# Substitutions in a nanobody designed against cnidarian LAMTOR3

The target is late endosomal/lysosomal adaptor and MAPK and MTOR activator 3 (LAMTOR3), from Cnidaria.

Target sequence: MSERIHQYFEDIMRRFDGVLGIIVTDRDGVPVVKVADARIPGTALRSSYLATFATATEQASKLGLSKNKNIICTFPSYQVVHFNYLPLVVSVIATSQANTGVILSLETDFRNFVKDLKSTVDGV

Starting nanobody, numbered sequentially along the chain: QVQLVESGGGLVQAGGSLRLSCAASGSISSIYEMGWYRQAPGKERELVAAIDSDGSTEYADSVKGRFTISRDNAKNTVYLQMNSLKPEDTAVYYCNFEDNRSTPKYLVGISYWGKGTPVTVSS

This is the structural model for those sequences.
């Protein structure tokens, strides 16, 4: 289990230029998996920031357009894509130059991975 | 699957002491970094103390000199000795085991969390 998780995220980081980190959290922003470029501290992945997106996804789902799938936040130098797999959230932090469409293409891959993690979340 | 079970929490008067324990159950095949975090109502979960596989420790400034983290690798157990407790130490305390692996290019960490043990320090 641990070996597969490590290999899975290393493979993603290798394939995608401009991705700085990926974090899997629960609804409250508590980390389950963190992946970061080894040269960059993980301070941009703070739990307080990430907890806000679980709330935002829930509010967006109240628009009457069914369940919100993701939220994209753009900043001058960075972008963050949050994927709604509640009770888990996958958040991708990337440079503003990274291709957002490529990041979004990971949705199905992340969904399949999160299914495997759900059996371990209650055991963590 | 790894499950973490905390014990040792409760109600204590200011100036008192408590010893928290957290044991991992299930298959553990790698050496983990271990730690204690706490979360008071309406606040973020914060690091209290951490201990790595070689015994090096880190403490939050607010607990230095009062709290001591230790580990027993044979039992896959982490302990937190909490002395000179203050009302501001009141929180739910969570144990954490982390499997962190680095390559020259990437850090990948997997976090396991306990369900938490409440600690209340009365004045």
């Amino acid at each position: 289990m641990s070996e597969r998780i490590h290999q899975y995220f290393e493979d993603i980081m290798r394939r995608f230029d401009g991705v700085l980190g990926i974090i899997v959290t629960d609804r409250d922003g508590v980390p389950v998996v963190k992946v970061a470029d080894a040269r960059i501290p993980g301070t941009a992945l703070r739990s307080s920031y990430l907890a806000t997106f679980a709330t935002a996804t829930e509010q967006a789902s109240k628009l009457g357009l069914s369940k919100n799938k993701n939220i994209i936040c753009t900043f001058p130098s960075y972008q963050v894509v949050h994927f709604n797999y509640l009770p888990l959230v996958v958040s991708v932090i990337a440079t503003s130059q990274a291709n957002t469409g490529v990041i979004l293409s990971l949705e199905t891959d992340f969904r399949n991975f999160v299914k495997d993690l759900k059996s371990t979340v209650d055991g963590v | 699957q790894v499950q973490l079970v905390e014990s040792g929490g409760g109600l204590v008067q200011a100036g008192g002491s408590l010893r928290l324990s957290c044991a991992a159950s299930g298959s553990i095949s790698s050496i983990y970094e271990m730690g204690w975090y706490r979360q008071a109502p309406g606040k973020e979960r914060e690091l209290v103390a951490a201990i790595d596989s070689d015994g090096s420790t880190e403490y939050a400034d607010s607990v230095k000199g009062r709290f001591t983290i230790s580990r027993d690798n044979a039992k896959n157990t982490v302990y937190l000795q909490m002395n000179s407790l203050k009302p501001e130490d009141t929180a739910v305390y969570y144990c954490n085991f982390e499997d962190n692996r680095s390559t020259p290019k990437y850090l990948v960490g997997i976090s396991y969390w306990g369900k938490g043990t409440p600690v209340t320090v009365s004045s």

All structures and effects on binding here are computed by a structure prediction model rather than measured.

## Trial 1: E98→Q, T103→R, Y106→P, L107→N

The starting design is the first baseline, and all four substitutions fall in its CDR3 loop. Y106 rests against target M13, L107 forms a backbone hydrogen bond with target A36, T103 grazes target E10, and E98 has no stable contact.

The variant is much less likely to bind, by the model, which cannot place it with confidence. Proline lacks an amide hydrogen and restricts the backbone, so P106 may distort the stretch that pairs with the target, though the other substitutions could also contribute.

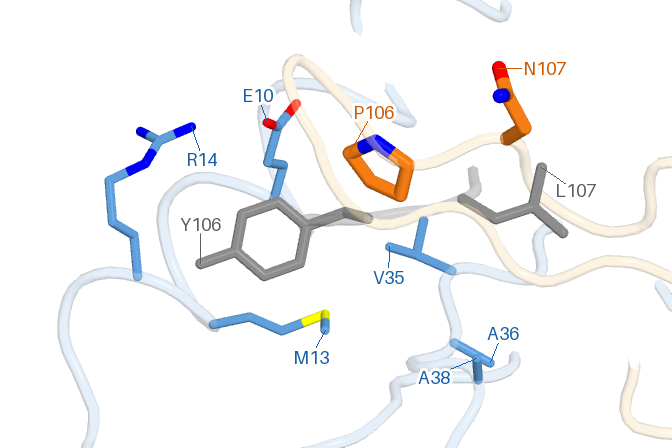
Y106→P and L107→N near target M13 and A36, with old side chains gray, new ones orange and target residues blue. The close-ups each come from a single predicted structure, whose polar contacts are dashed; some don't hold up in repeat predictions, and the text doesn't count them.

## Trial 2: R101→P, V108→Y

Binder R101 hydrogen-bonds to target S2, forms a salt bridge with E3 and leans on H6. Binder V108 lies against target H6 and V35, and its backbone hydrogen-bonds to H6.

This pair is predicted to be very damaging, and no reliable pose emerges. Tyrosine may be too large for the space between the target's helix and strand, or proline may bend CDR3 unfavorably.

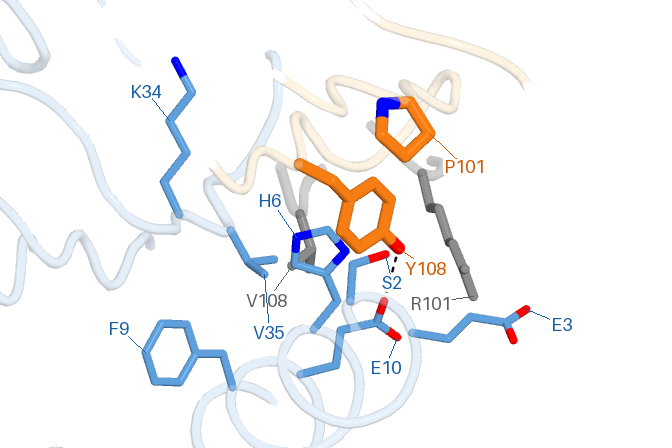
V108→Y and R101→P beside target S2, E3, H6 and V35.

## Trial 3: Y106→R, L107→A

These substitutions replace the binder tyrosine that covers target M13 and the leucine whose backbone pairs with target A36.

The result scores below the baseline. R106 lies against target E10 and M13 and forms salt bridges with E10 and D37, while A107 keeps the backbone bond. Exposed salt bridges often gain little because both charges must shed water, and here they may not offset the loss of two largely nonpolar side chains.

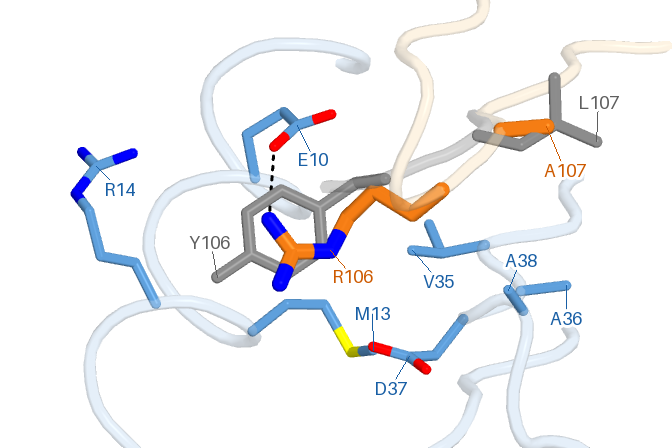
Y106→R and L107→A with target E10, M13, A36 and D37.

## Trial 4: S111→F

Binder S111, near the end of CDR3, touches target V32 and shares a backbone hydrogen bond with it.

Phenylalanine is expected to help, and this variant becomes the baseline. F111 preserves the backbone bond and spreads across target P31, V32 and K34. The ring probably covers nonpolar surface that serine is too small to reach, including the hydrocarbon part of the lysine. As the only substitution, it can take the credit.

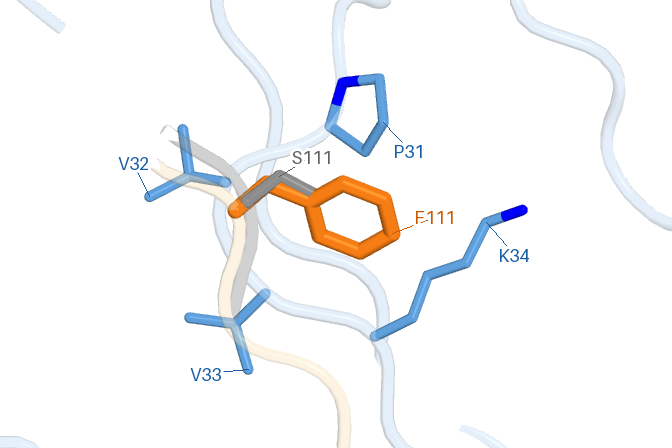
S111→F next to target P31, V32 and K34.

## Trial 5: D99→G, Y106→D, G109→S, Y112→F

In the starting pose, binder D99 hydrogen-bonds to target S2 and H6. Binder Y106 sits on target M13, G109 pairs its backbone with target K34, and Y112 only brushes target S2.

The combination is expected to hurt badly, and the model finds no convincing placement. One plausible cause is that D106 brings a negative charge near the target's acidic E10 and D37. Glycine at 99 may also loosen the loop.

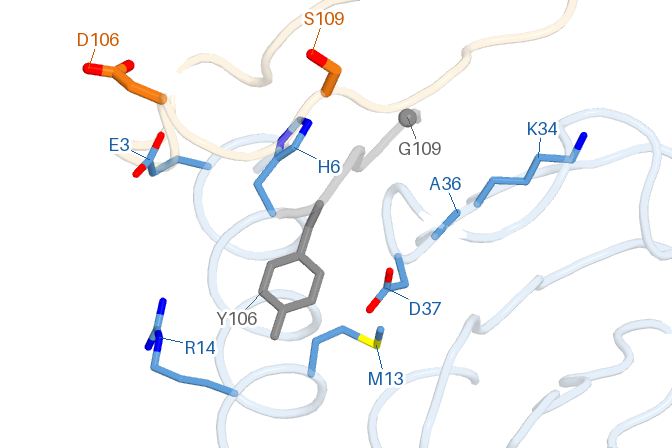
Y106→D and G109→S, laid onto the baseline's pose, near target M13, K34 and D37.

## Trial 6: Y32→V, D99→S, V108→R, G109→S

Binder Y32, in CDR1, makes no lasting contact. Of the others, D99 lies by target S2 and H6, V108 touches target H6 and V35, and G109 bonds to the backbone of target K34.

This variant scores far below the baseline, with no trustworthy pose. A long, charged arginine seems a poor match for valine's partly nonpolar site. However, trial 5 also changes D99 and introduces S109, so those remain suspects.

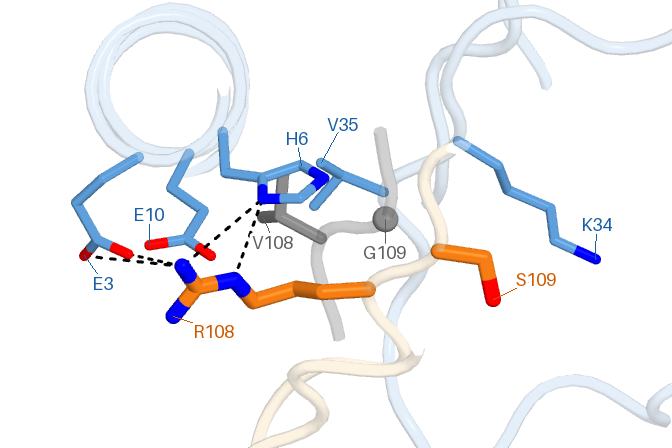
V108→R and G109→S near target H6, K34 and V35.

## Trial 7: Y32→R, G109→L

Binder Y32 has no steady partner on the target, and G109 meets target K34 through its backbone alone.

The variant is expected to be a weaker binder. L109 keeps the backbone bond and adds side-chain contact with target K34, and binder I110 now reaches target V33, while R32 remains unengaged. Meanwhile, framework E44 lets go of target S48, and binder D99 loses its bond to target H6. These losses may outweigh the gains, but it is unclear which substitution causes them.

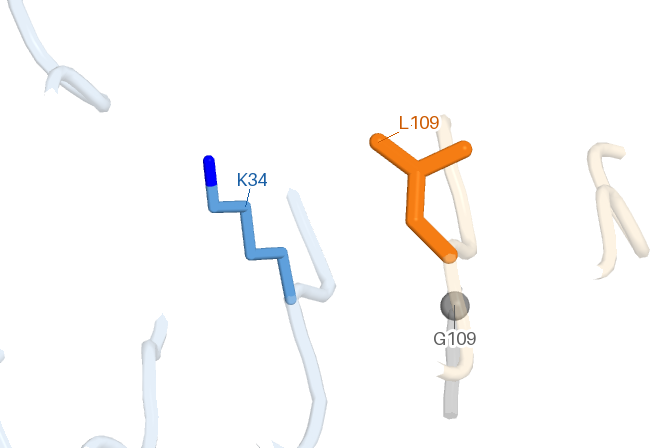
G109→L beside target K34.

## Trial 8: R101→I, I110→L

Both binder residues face the target's first helix. R101 forms a salt bridge with E3 and a hydrogen bond with H6, and I110 nestles against S2, I5 and H6.

The model rates binding as far less likely and gives no dependable pose. Isoleucine branches next to the backbone and favors extended strands, so leucine may fit position 110 less well despite its equal size. The simultaneous change at 101 leaves that unproven.

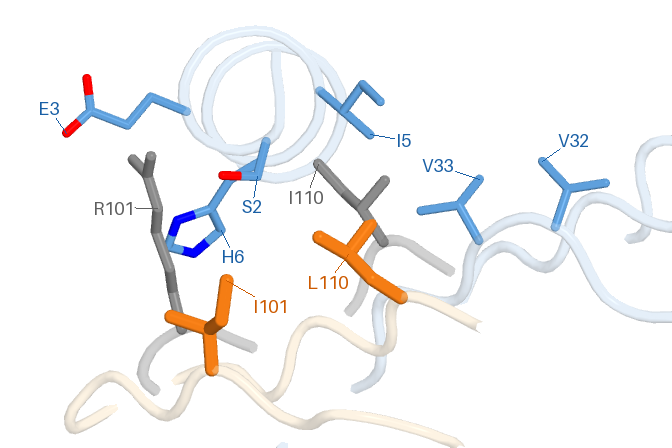
I110→L and R101→I against target S2, E3, I5 and H6.

## Trial 9: Y106→L

Only binder Y106, whose ring rests on target M13, changes here.

The substitution is predicted to be strongly damaging. L106 touches target E10, M13 and V35, but the nanobody shifts. Binder E58 gains a salt bridge to target R46 and binder L107 meets target A38, while binder E44 and D99 lose their hydrogen bonds to target S48 and S2, respectively. The cost may lie in this rearrangement more than in leucine's local fit.

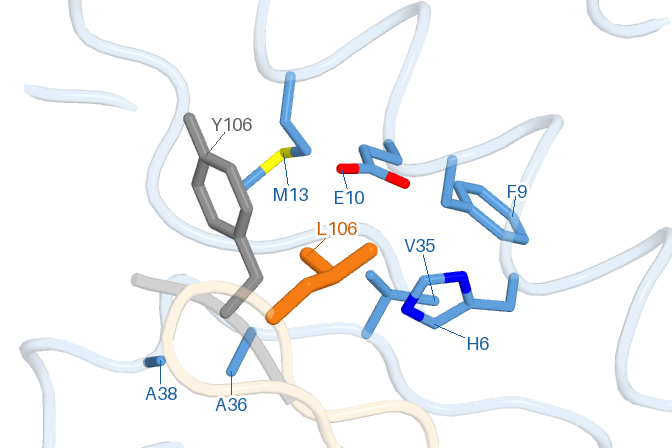
Y106→L among target E10, M13 and V35.

## Trial 10: E98→I, Y106→L

The same replacement of the tyrosine on target M13 now comes with a substitution at binder E98, which has no stable target contact.

Together they are predicted to be advantageous, and both enter the baseline alongside F111. L106 again touches target E10, M13 and V35, this time without the shift, and I98 makes no steady contact.

Only I98 distinguishes this design from trial 9, so it accounts for the reversal, although the contacts do not explain how. Isoleucine may steady the base of CDR3. Because I98 is never tested alone, whether L106 adds to the gain stays open.

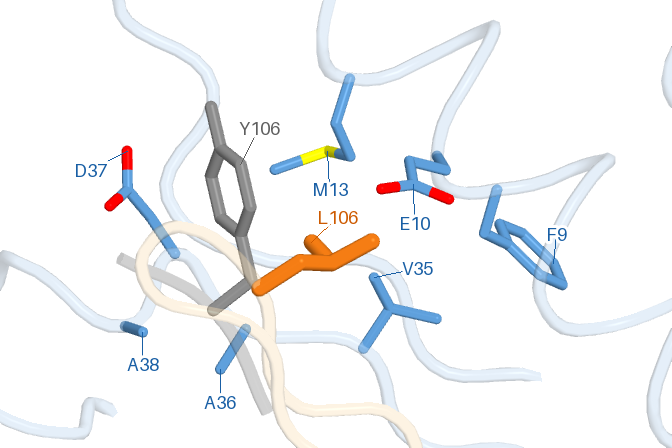
Y106→L with target F9, E10, M13 and V35.

## Trial 11: D52→T, R101→L, K105→S, G109→L

Binder D52, in CDR2, does not engage the target, whereas R101 contacts target S2, E3 and H6. Binder K105 pairs its backbone with target A38 but sits near the like-charged target R39. Binder G109 pairs with target K34.

This design is expected to be a stronger binder, and all four substitutions carry forward into the new baseline. L101 lies against target S2 and H6, S105 and L109 keep their backbone bonds, and T52 has no steady contact. Binder L107 settles onto target A36, and binder I110 trades target S2 and H6 for V33.

Removing the repulsion at 105 is a plausible benefit, though no substitution is isolated. Evidently the salt bridge to target E3 is dispensable here, and L109, also present in trial 7, can belong to an improved design.

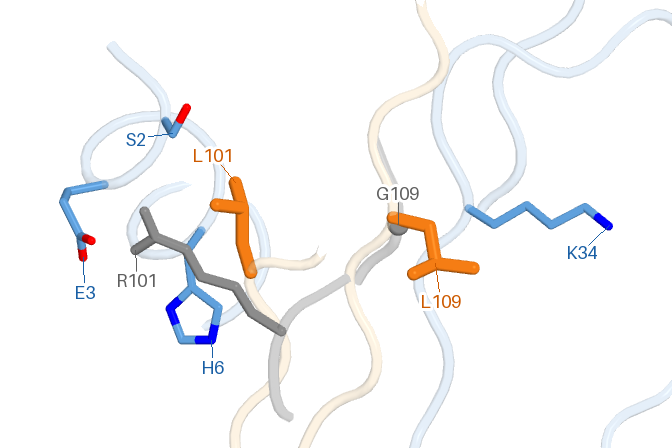
R101→L and G109→L near target S2, E3, H6 and K34.

## Trial 12: S29→Q, P104→I, L106→M, L107→W

Binder S29 has no steady contact, and P104 just grazes target A38. Binder L106 covers target E10, M13 and V35, while L107 both touches and hydrogen-bonds to target A36.

The set is expected to hurt considerably. Q29, I104 and M106 behave much like the residues they replace. W107 keeps the backbone bond, but its side chain meets target A38 and G42 instead of A36. Tryptophan may be too bulky there, or losing proline may leave the loop less ordered.

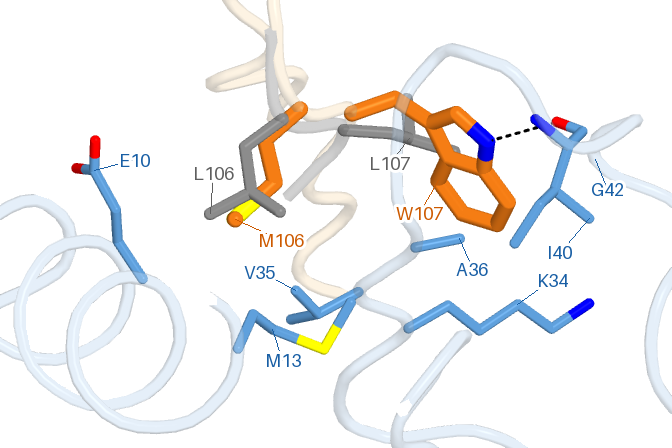
L106→M and L107→W near target M13, A36 and G42.

## Trial 13: S105→T, L106→Y, V108→Y, L109→F

Binder S105 and L109 pair with the backbone at target A38 and K34. Between them, L106 and V108 share target V35, with L106 also on E10 and M13 and V108 on H6.

The variant scores well below the baseline. Both backbone bonds survive, Y108 keeps valine's partners, and F109 leans on target K34, but Y106 exchanges target V35 for D37. Nearby, binder L107 moves from target A36 to A38, I110 moves from target V33 to S2, and L101 leaves target S2. Three new rings may crowd the interface and displace their neighbors.

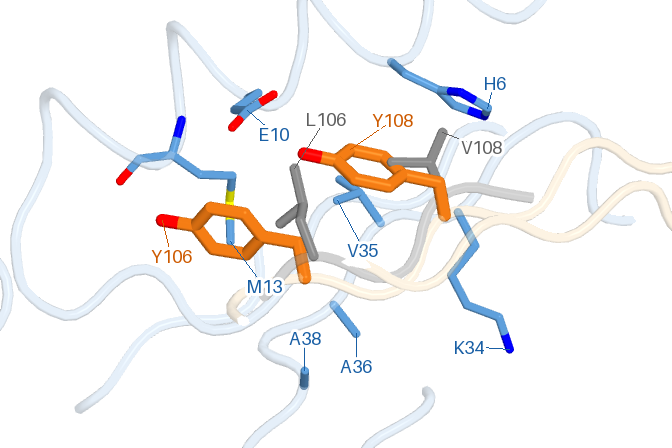
L106→Y and V108→Y with target H6, E10, M13 and V35.

## Trial 14: V108→L

This substitution adds one carbon to the binder side chain lying between target H6 and V35.

It is predicted to be tolerated, with no clear gain, so V108 stays. L108 touches target I5 and H6 instead of H6 and V35, and binder L106 also reaches H6. The site appears to accept a slightly larger aliphatic residue by exchanging one nonpolar contact for another.

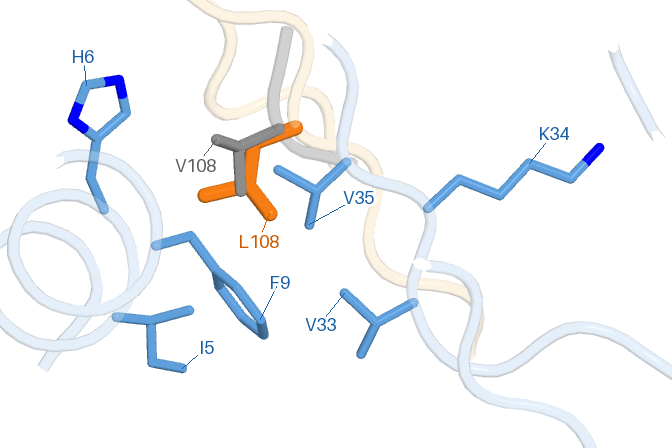
V108→L among target I5, H6 and V35.

## Trial 15: L101→R, S105→T, L106→Y, L107→I

Binder L101 rests on target S2 and H6, and L106 on target E10, M13 and V35. Binder S105 and L107 pair with target A38 and A36.

By the model, this variant is less likely to bind. The backbone bonds persist, but R101 only hydrogen-bonds to target S2, without regaining its salt bridge. Y106 misses target V35, and the I107 side chain meets target A38 rather than A36. Looser nonpolar packing is a reasonable explanation.

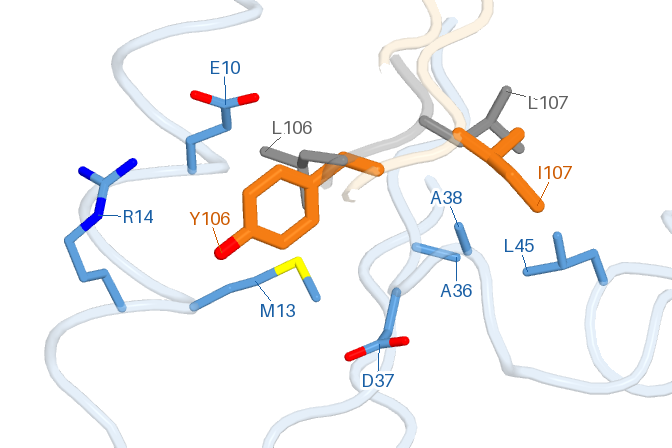
L106→Y and L107→I near target E10, M13, A36 and A38.

## Trial 16: D99→Y, P104→R, L107→R, F111→M

In this baseline, binder D99 and P104 make only glancing contact with target S2 and A38. Binder L107 sits on target A36, and F111 covers target P31, V32 and K34.

The combination is predicted to be damaging. M111 keeps phenylalanine's partners, Y99 has no stable contact, and R104 still only grazes target A38. R107 retains its backbone bond and adds a hydrogen bond to the A38 backbone, but no longer rests on A36. Binder E44 gains a hydrogen bond to target S47, and binder L106 reaches target F9.

These contacts do not readily explain the decline. The two arginines may bring back repulsion from target R39.

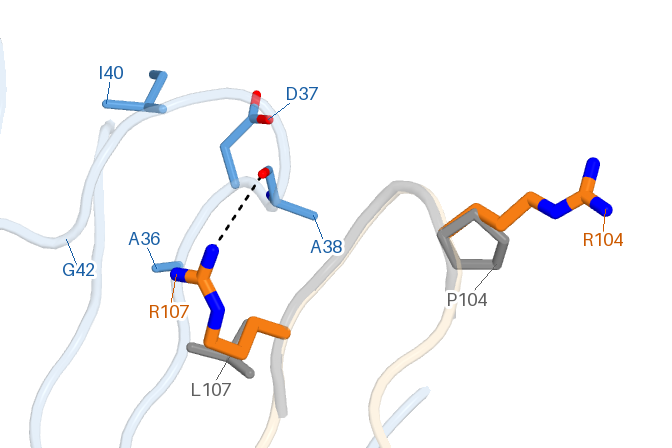
L107→R and P104→R beside target A36, D37 and A38.

## Trial 17: E33→R

This substitution reverses the charge of a binder CDR1 residue that has no steady target contact.

The variant scores about level with the baseline, and E33 is retained. R33 does not engage the target either, which probably explains why its charge matters so little.

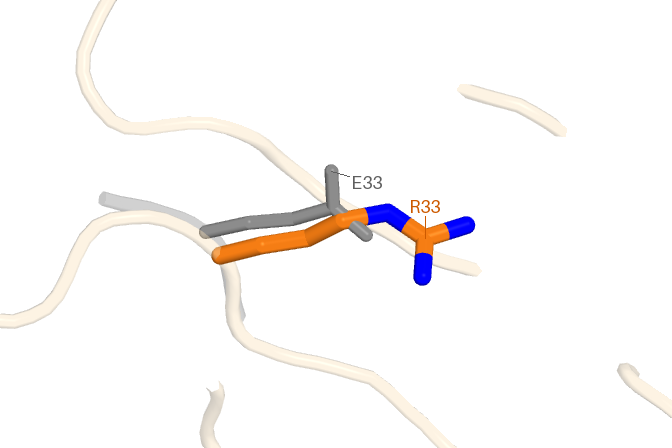
E33→R, with no target residue close enough to be drawn.

## Trial 18: V108→Y, F111→R

Binder V108 touches target H6 and V35, and F111 lies across target P31, V32 and K34.

The variant is expected to be a much weaker binder, and it adopts a different pose. Y108 now rests on target K34. R111 forms a salt bridge with target E10, touches M13, and pairs with the backbone at A36 and A38 instead of V32. Losing the phenylalanine patch while enlarging position 108 may destabilize the original alignment of the strands.

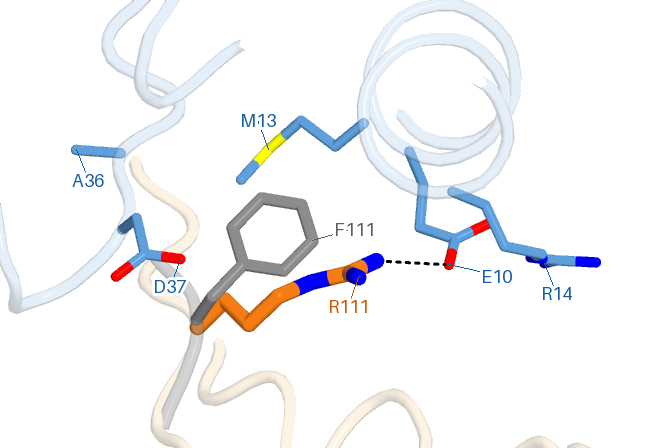
F111→R near target E10, M13 and A36, with the old binder laid onto the new pose.

## The final design

The best design overall comes from trial 11. It carries D52→T, E98→I, R101→L, K105→S, Y106→L, G109→L and S111→F, and it scores far above the start, although its predicted interface is only moderately confident.

Final nanobody: QVQLVESGGGLVQAGGSLRLSCAASGSISSIYEMGWYRQAPGKERELVAAITSDGSTEYADSVKGRFTISRDNAKNTVYLQMNSLKPEDTAVYYCNFIDNLSTPSLLVLIFYWGKGTPVTVSS

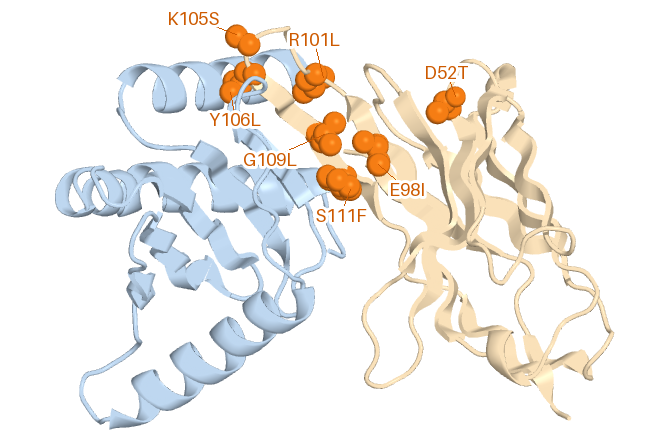
The whole final complex, with the target pale blue, the binder pale orange and side chains that differ from the start as orange spheres.

## What this target wants from a binder

The predictions favor a CDR3 that runs antiparallel to the target's strand. Binder positions 105, 107, 109 and 111 form backbone hydrogen bonds with target A38, A36, K34 and V32, respectively. These bonds also persist in several lower-scoring variants, so side chains matter too.

The clearest preference is phenylalanine over serine at 111, covering target P31, V32 and K34. Elsewhere, the best design uses aliphatic residues: L101 on target S2 and H6, L107 on A36, valine (or leucine) at 108 beside H6, and I110 on I5 and V33. L106 covers target E10, M13 and V35, but is favored only together with I98. Uncharged S105 avoids repulsion from target R39. In the framework, R45 and W113 rest on target V30, and E44 meets target S47 and S48.

The predictions discourage tyrosine or arginine at 108, replacing L107, new prolines at 101 or 106, and charged residues at 106 or 111. Each of these appears only alongside other substitutions, so the warnings are tentative. Overall, the model favors close nonpolar packing around the paired backbone, and no variant that adds a salt bridge improves on its baseline.